# A minibinder against 3-dehydroquinate dehydratase

The starting design is a 67-residue minibinder that rests its N-terminal loop, helix 1 and the start of helix 3 against 3-dehydroquinate dehydratase from Methanopyri. All structures and binding outcomes here are computed predictions, not measurements.

Target sequence: MIIATLTGRTIEDMVELAIEAVEQGADALEVRLDYLENLDMSTALRAVRECTRYERVVATLRREEEGGLYKGDEDRRLEILERVSSEADYVDLELDVAEEEIISPSCETIVSYHNFENTPPKEELIGIRDRCAELGDVAKVVTMARGHEDALRILEVVRTAEAPTIGFAMGEEAKYTRVVSVLIGGFATYAAVRKKAAPGQLTVEETRKLLELLG

Starting design: MPRKPKLSPADRQEWKALKRSGASDEAKARYLRRIIREYGREAFSASEEAAYERYLRDPALRRILEQ

Here is the predicted structure of the unmutated complex.
């Protein structure tokens, strides 16, 4: 399953990106609500609802500490996530948020862990993966790879999972993990709608082509 | 495209509780059987579907699912 990351600044931008993503072969749409210039409860609900017309939606409101743009009040962020869960197919919850059980989404959950500095040892990653899977419907584990050893470690964590698991590594040398993780039984991968200057990301179209060629 | 059936909040919370408590596979299989009866298999979450497929490969758990 290819999840297209939508980074629209307006609801109209989100819809344009949704259409392009589906045309490129996306199976689902991640609505990055943190990219909306006028984020409030109403705009969040409308952005999610409009995108559900095109494909299944993962609603994400990413905190700054996880590489997102949301800088507001945490209680407000969680309230928005719980509310949009009535419209979305999935919400992304950080592992620490899921452990506190402050909100009860009405849709499926992706419980996520991000490490922007390194790739922990395999046994630690397995513990994190299994904790995410215990707390949510899909585990997501994303780390920074400093070389192929790190990249292969995250792929082994995905390969050995019994629960639905998303896992790949950031970093230019680990770009292949975004494709290989799905080939070896990962639940999904994330892709960009439009070509970016950033070297570690693939487009939906590129990801689709590689999965078809290698699968 | 039709959306899959929504489980009640109580049913969604029951599955999470079964996973967190370390409930037996038999208890989880009985839950999955009830969801099939009340909503149909298409109502399964990703984690419920993965468990269902795994339990089908165990003859004892398969019998529970099929009762």
């Amino acid at each position: 399953m290819i999840i297209a990351t939508l980074t629209g600044r307006t609801i109209e931008d989100m819809v344009e990106l949704a259409i392009e993503a589906v045309e490129q072969g996306a199976d689902a749409l991640e609505v990055r609500l943190d990219y909306l210039e006028n984020l409030d409860m109403s705009t969040a609900l409308r952005a999610v609802r409009e995108c559900t017309r095109y494909e299944r939606v993962v609603a994400t409101l990413r905190r700054e500490e996880e590489g997102g743009l949301y800088k507001g009040d945490e209680d407000r962020r969680l309230e928005i996530l719980e509310r949009v869960s009535s419209e979305a197919d999935y919400v992304d919850l950080e592992l620490d948020v899921a452990e506190e059980e402050i909100i009860s989404p009405s849709c499926e959950t992706i419980v996520s862990y991000h490490n922007f500095e390194n790739t922990p040892p395999k046994e630690e990653l397995i513990g994190i993966r299994d904790r995410c899977a215990e707390l949510g419907d899909v585990a997501k584990v994303v780390t920074m790879a400093r070389g192929h050893e790190d990249a292969l470690r995250i792929l082994e964590v995905v390969r050995t999972a019994e629960a639905p698991t998303i896992g790949f590594a950031m970093g230019e040398e680990a770009k292949y993990t975004r494709v290989v993780s799905v080939l070896i039984g990962g639940f999904a991968t994330y892709a960009a709608v439009r070509k970016k200057a950033a070297p570690g990301q693939l487009t939906v179209e590129e990801t689709r082509k590689l999965l078809e060629l290698l699968g | 495209m039709p959306r899959k059936p929504k489980l009640s909040p109580a049913d969604r919370q029951e599955w999470k509780a079964l996973k967190r408590s370390g409930a037996s596979d038999e208890a989880k299989a009985r839950y999955l059987r009830r969801i099939i009866r009340e909503y149909g298999r298409e109502a399964f979450s990703a984690s419920e579907e993965a468990a269902y497929e795994r339990y089908l490969r165990d003859p004892a758990l398969r019998r529970i699912l099929e009762q």

The binder's R3, K4 and R20 form salt bridges with the target's D89, E108 and E101, while its A46 sits against the target's P164 and F187. Each candidate is made from, and compared with, the baseline, the best design so far.

## The N-terminal loop and its partners on the helices

The binder's K4 pairs with target E108, K6 hydrogen-bonds to the backbone of target S86, and A50 touches target P164. Would K4Y/K6H/A50Y hurt binding?

Yes, it is predicted to hurt badly. No reliable pose emerges. A lost charge pair or crowding by tyrosine could be responsible, but the three substitutions cannot be separated.

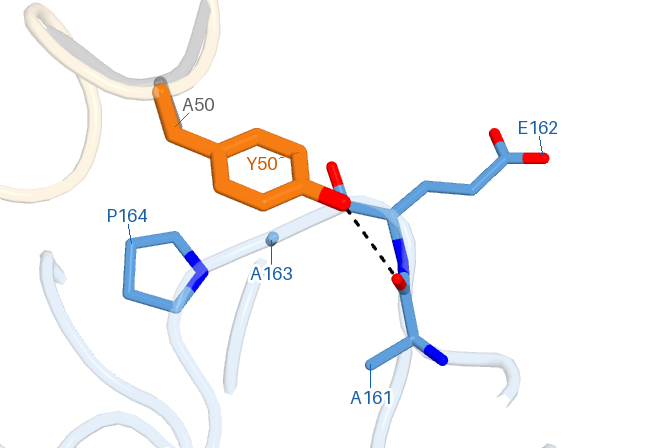
A50Y beside target A161, E162, A163 and P164, with the old side chain gray, the new one orange and target residues blue. Only one of the repeated predictions is pictured each time, with dashes for its possible hydrogen bonds; the description keeps to bonds found in a majority of the models.

The binder's R3 lies against target T52 and pairs with D89, K4 pairs with target E108, and S45 touches target E108 and hydrogen-bonds to D137. With R3K/K4I/S45T, is binding tightened or loosened?

Loosened, by the look of the prediction. The binder cannot be placed with confidence. Two substitutions are conservative, but isoleucine cannot form a salt bridge, which may contribute.

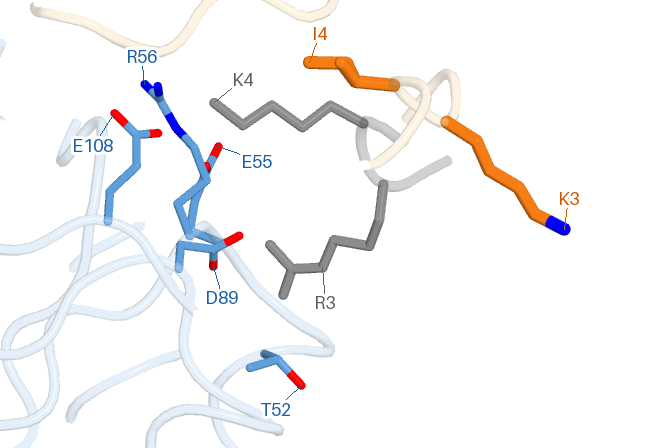
R3K and K4I near target T52, E55, R56, D89 and E108.

Binder R3 pairs with target D89, and binder K19 hydrogen-bonds to the target backbone at A133 and G136. If R3K/K19V were built, would it beat the baseline?

Probably not; it is predicted to fall far short. Its placement is uncertain, though valine's side chain cannot donate the hydrogen bonds that lysine does.

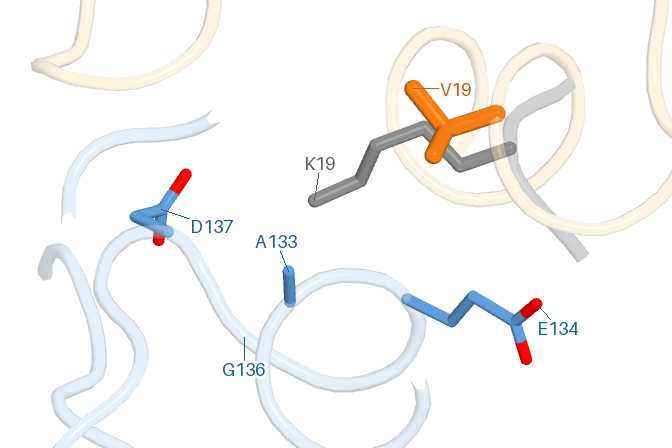
K19V near target A133, E134, G136 and D137.

Binder A46 makes a backbone hydrogen bond to target E108 beside P164 and F187. Binder R3 holds target D89, while binder K16 has no steady partner. Is R3P/K16G/A46L affinity-enhancing, affinity-reducing or neutral?

Strongly affinity-reducing, as modelled, and without a trustworthy pose. Proline removes a charge, glycine may weaken helix 1, and leucine may be too bulky.

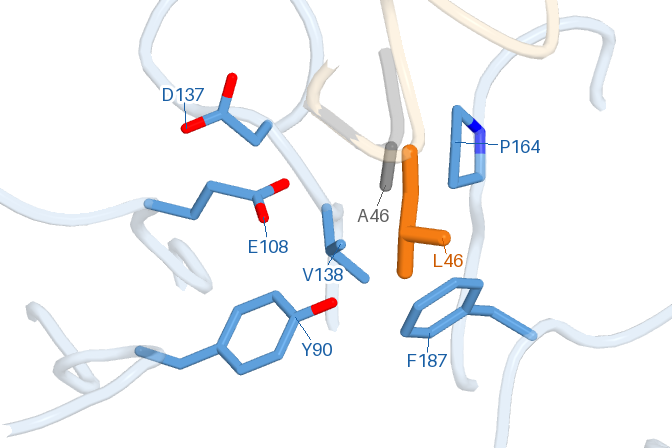
A46L, laid onto the earlier design's pose, near target Y90, E108, P164 and F187.

Would R3N/K6Q hurt, given that binder R3 touches target T52 and D89 and binder K6 bonds to target S86?

Yes, it is predicted to hurt. Binder N3 finds no steady partner, Q6 only grazes target S106, and binder R12 loses its bond to the backbone of target P105. Shorter, neutral amides seem to anchor this loop less well.

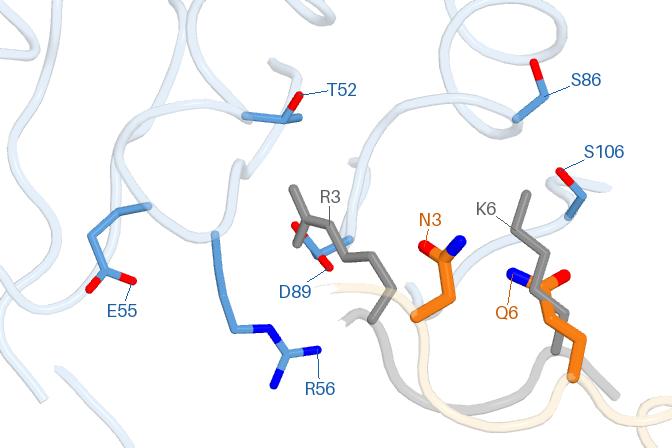
R3N/K6Q near target T52, S86, D89 and S106.

## The target's backbone around S86 and P105

Binder K6 hydrogen-bonds to the backbone of target S86. With K6R alone, is binding tightened or loosened?

Tightened, the prediction suggests, and K6R joins the baseline. Arginine rests against target S86 and bonds to the backbone of S85, S86, A88 and S106. Its broad guanidinium group can probably reach carbonyls that lysine's single amino group cannot span.

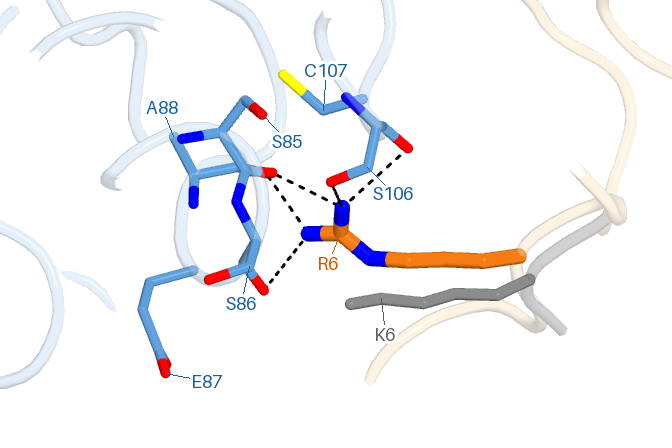
K6R near target S85, S86, A88 and S106.

Binder K16 now brushes target L135, and binder E48 has no steady contact. If K16R/E48Q were built, would it beat the baseline?

Most likely, yes: predicted binding improves, and both substitutions carry forward. R16 lightly touches target S104, P105, C107, T109 and E134, while Q48 remains unengaged. Binder R20 gains contact with target L135, and binder R6 loses its bond to target S86. Arginine's reach is a plausible cause, though this pair alone cannot establish that.

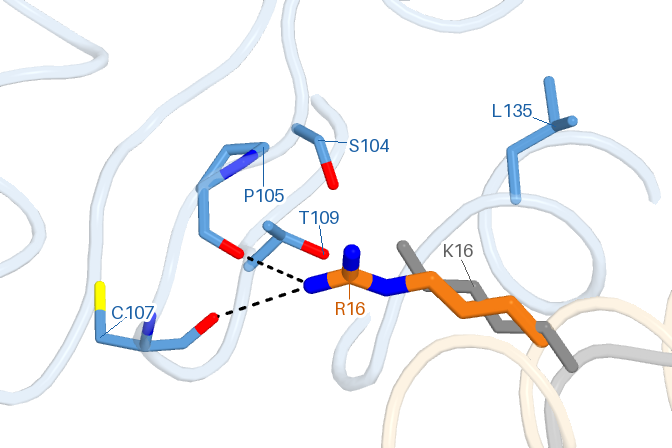
K16R near target S104, P105, C107, T109 and L135.

## Helix 3 and the surrounding charges

Binder A46 sits against target P164 and F187, R3 pairs with target D89, and R54 skims target E162. How should we classify the effect of R3F/A46R/R54P on affinity?

As sharply reducing, according to the prediction. There is no dependable pose to inspect. A lost salt bridge, crowding at position 46 and a proline within helix 3 are all possible causes.

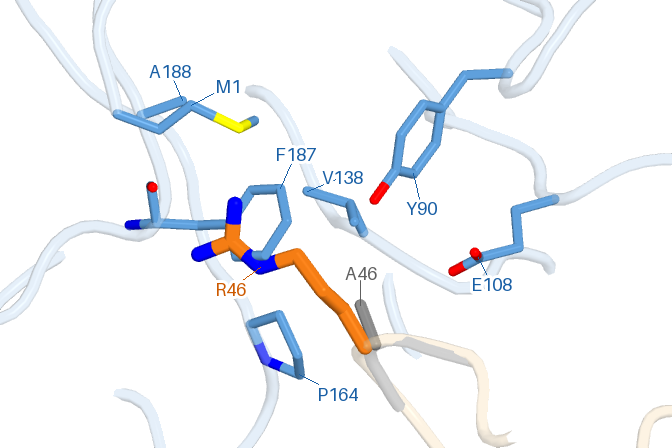
A46R, laid onto the earlier design's pose, near target M1, Y90, E108, P164 and F187.

Binder R20 pairs with target E101 and touches L135, close to the like-charged R131. Binder A46 and R54 sit as before. Would R20I/A46W/R54Y hurt binding?

Yes, a large loss is predicted, and the pose shifts. W46 contacts target M1, I3, V58, Y90, I110 and F187, but I20 and Y54 hold nothing steadily. New salt bridges form, yet binder K4 loses target E108 and binder R6 loses target S85 and A88. The tryptophan may gain its hydrophobic contacts by displacing other anchors.

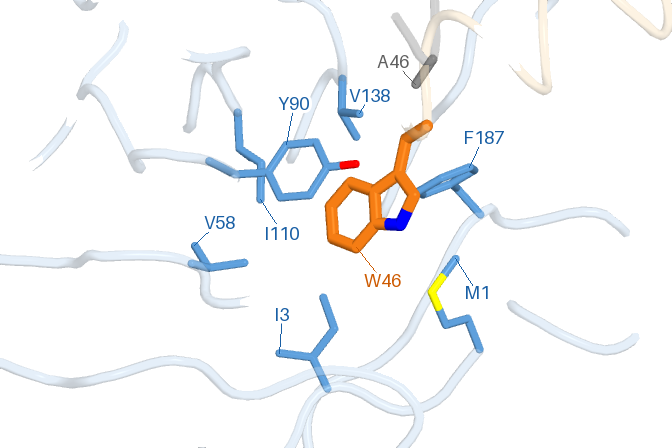
A46W near target M1, I3, V58, Y90, I110 and F187.

Binder K4 pairs with target E108, R16 lightly touches the target's P105 loop, and R54 skims target E162. With K4M/R16K/R54E, is binding tightened or loosened?

Greatly loosened, as computed. M4 and K16 make no steady contact, and E54 brings a negative charge near target E162. Binder R6 regains its bond to target S86, apparently too little to offset lost attraction and added repulsion.

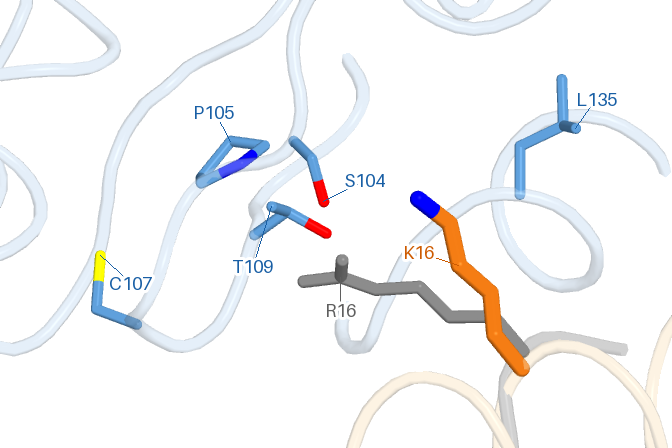
R16K near target S104, P105, C107, T109 and L135.

## The basic side chains and positions outside the interface

Binder A60, in helix 4, has no steady target contact. If A60V were built, would it beat the baseline?

Probably not; they are predicted to be about even, so alanine stays. Valine also finds no partner, which likely explains the indifference.

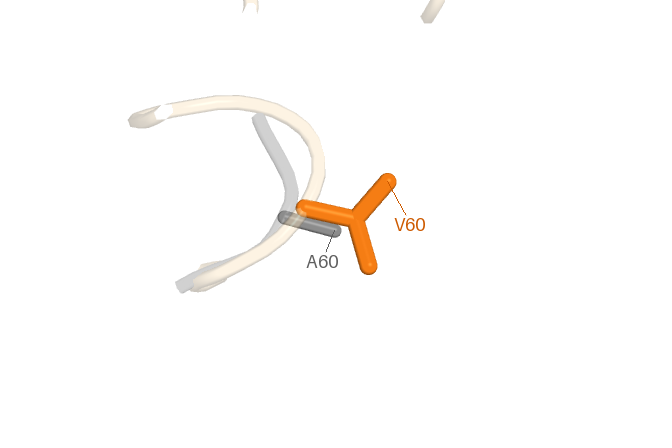
A60V, with no target residue close enough to draw.

Binder R6 bonds to the target backbone at S85, A88 and S106, while binder Q48 is unengaged. Is the reversal R6K/Q48E affinity-enhancing, affinity-reducing or neutral?

Neutral, as predicted, and the baseline stands. K6 returns to bonding with target S86 alone, and E48 has no partner. The contacts do not explain why undoing the earlier gain costs so little. However, this candidate differs from the start only by K16R, suggesting that R16 supplies much of the benefit.

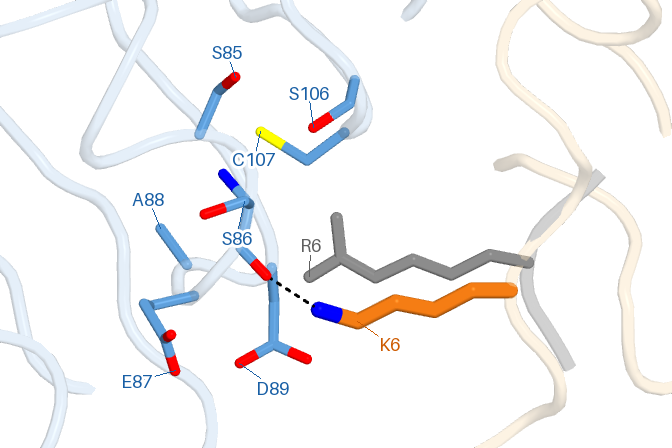
R6K near target S85, S86, A88, D89 and S106.

Binder R3 pairs with target D89, and binder R16 brushes the target's P105 loop. Would R3E/R16V hurt how the binder sticks?

Yes, it is expected to. The binder adopts a different pose, with V16 against target S106, C107 and E108 and E3 lacking a steady partner. Glutamate is probably a poor match for the target's acidic D89, though valine may share the blame.

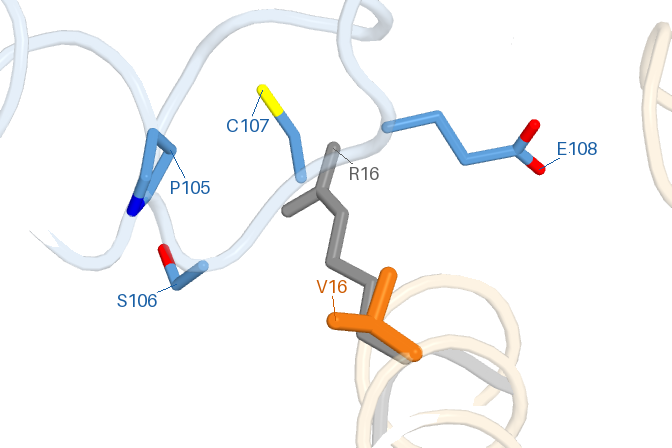
R16V, with the old binder laid onto the new pose, near target P105, S106, C107 and E108.

Binder K19 bonds to the target backbone at A133 and G136, and binder R3 still holds target D89. With R3S/K19R, is binding tightened or loosened?

Loosened, going by the prediction. R19 keeps the same backbone bonds, whereas S3 has no lasting contact, making the missing salt bridge the likelier cause.

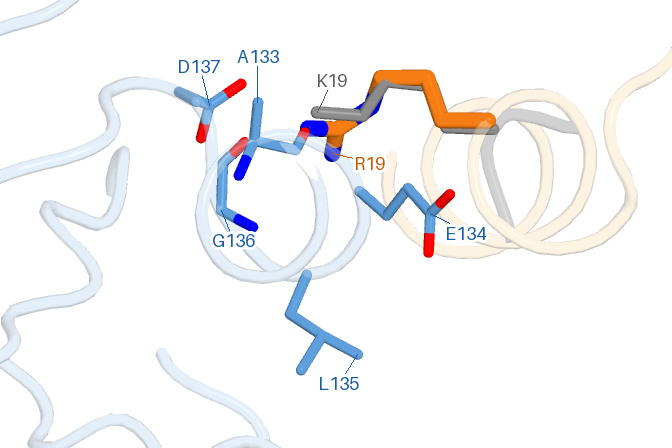
K19R near target A133, E134, L135, G136 and D137.

The binder's loop residues L7 and R41, and Y55 in helix 3, all lack steady target contacts. If L7I/R41E/Y55L were built, would it beat the baseline?

Most likely, yes: it is predicted to bind better, and all three substitutions are kept. None of the new side chains engages the target, although binder R16 now settles against target P105. The effect may be indirect, and the contacts do not reveal which substitution matters.

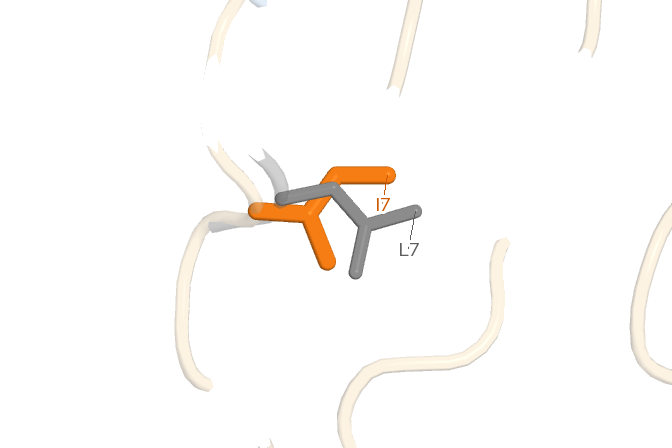
L7I, with no target residue close enough to draw.

## What the target wants

The best design carries K6R/L7I/K16R/R41E/E48Q/Y55L. It is predicted to bind far better than the start, with a confidently modelled interface.

Final design: MPRKPRISPADRQEWRALKRSGASDEAKARYLRRIIREYGEEAFSASQEAAYERLLRDPALRRILEQ

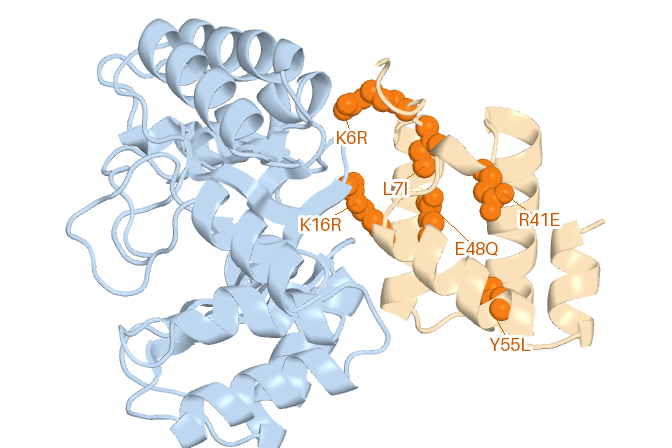
The whole final complex, with the target pale blue, the binder pale orange and side chains that differ from the start as orange spheres.

The predictions favor long, basic side chains that meet the target's acids and backbone carbonyls. Binder R3, K4 and R20 pair with target D89, E108 and E101. Every candidate replacing one of them fares worse, although none changes alone. Binder R16 bonds to the target backbone at P105 and C107, and binder K19 at A133 and G136, supported by binder R12 and Q13 at target S106 and S104. Arginine is favored at position 6, though lysine does about as well in a candidate carrying R16.

Around the start of helix 3, the predictions favor small residues: binder S45 and S47 hydrogen-bond to target D137, while binder A46 and A50 lie against target P164. They argue against bulk at those alanines, against stripping positive charge from the N-terminal loop, and, more tentatively, against placing an acid near target E162.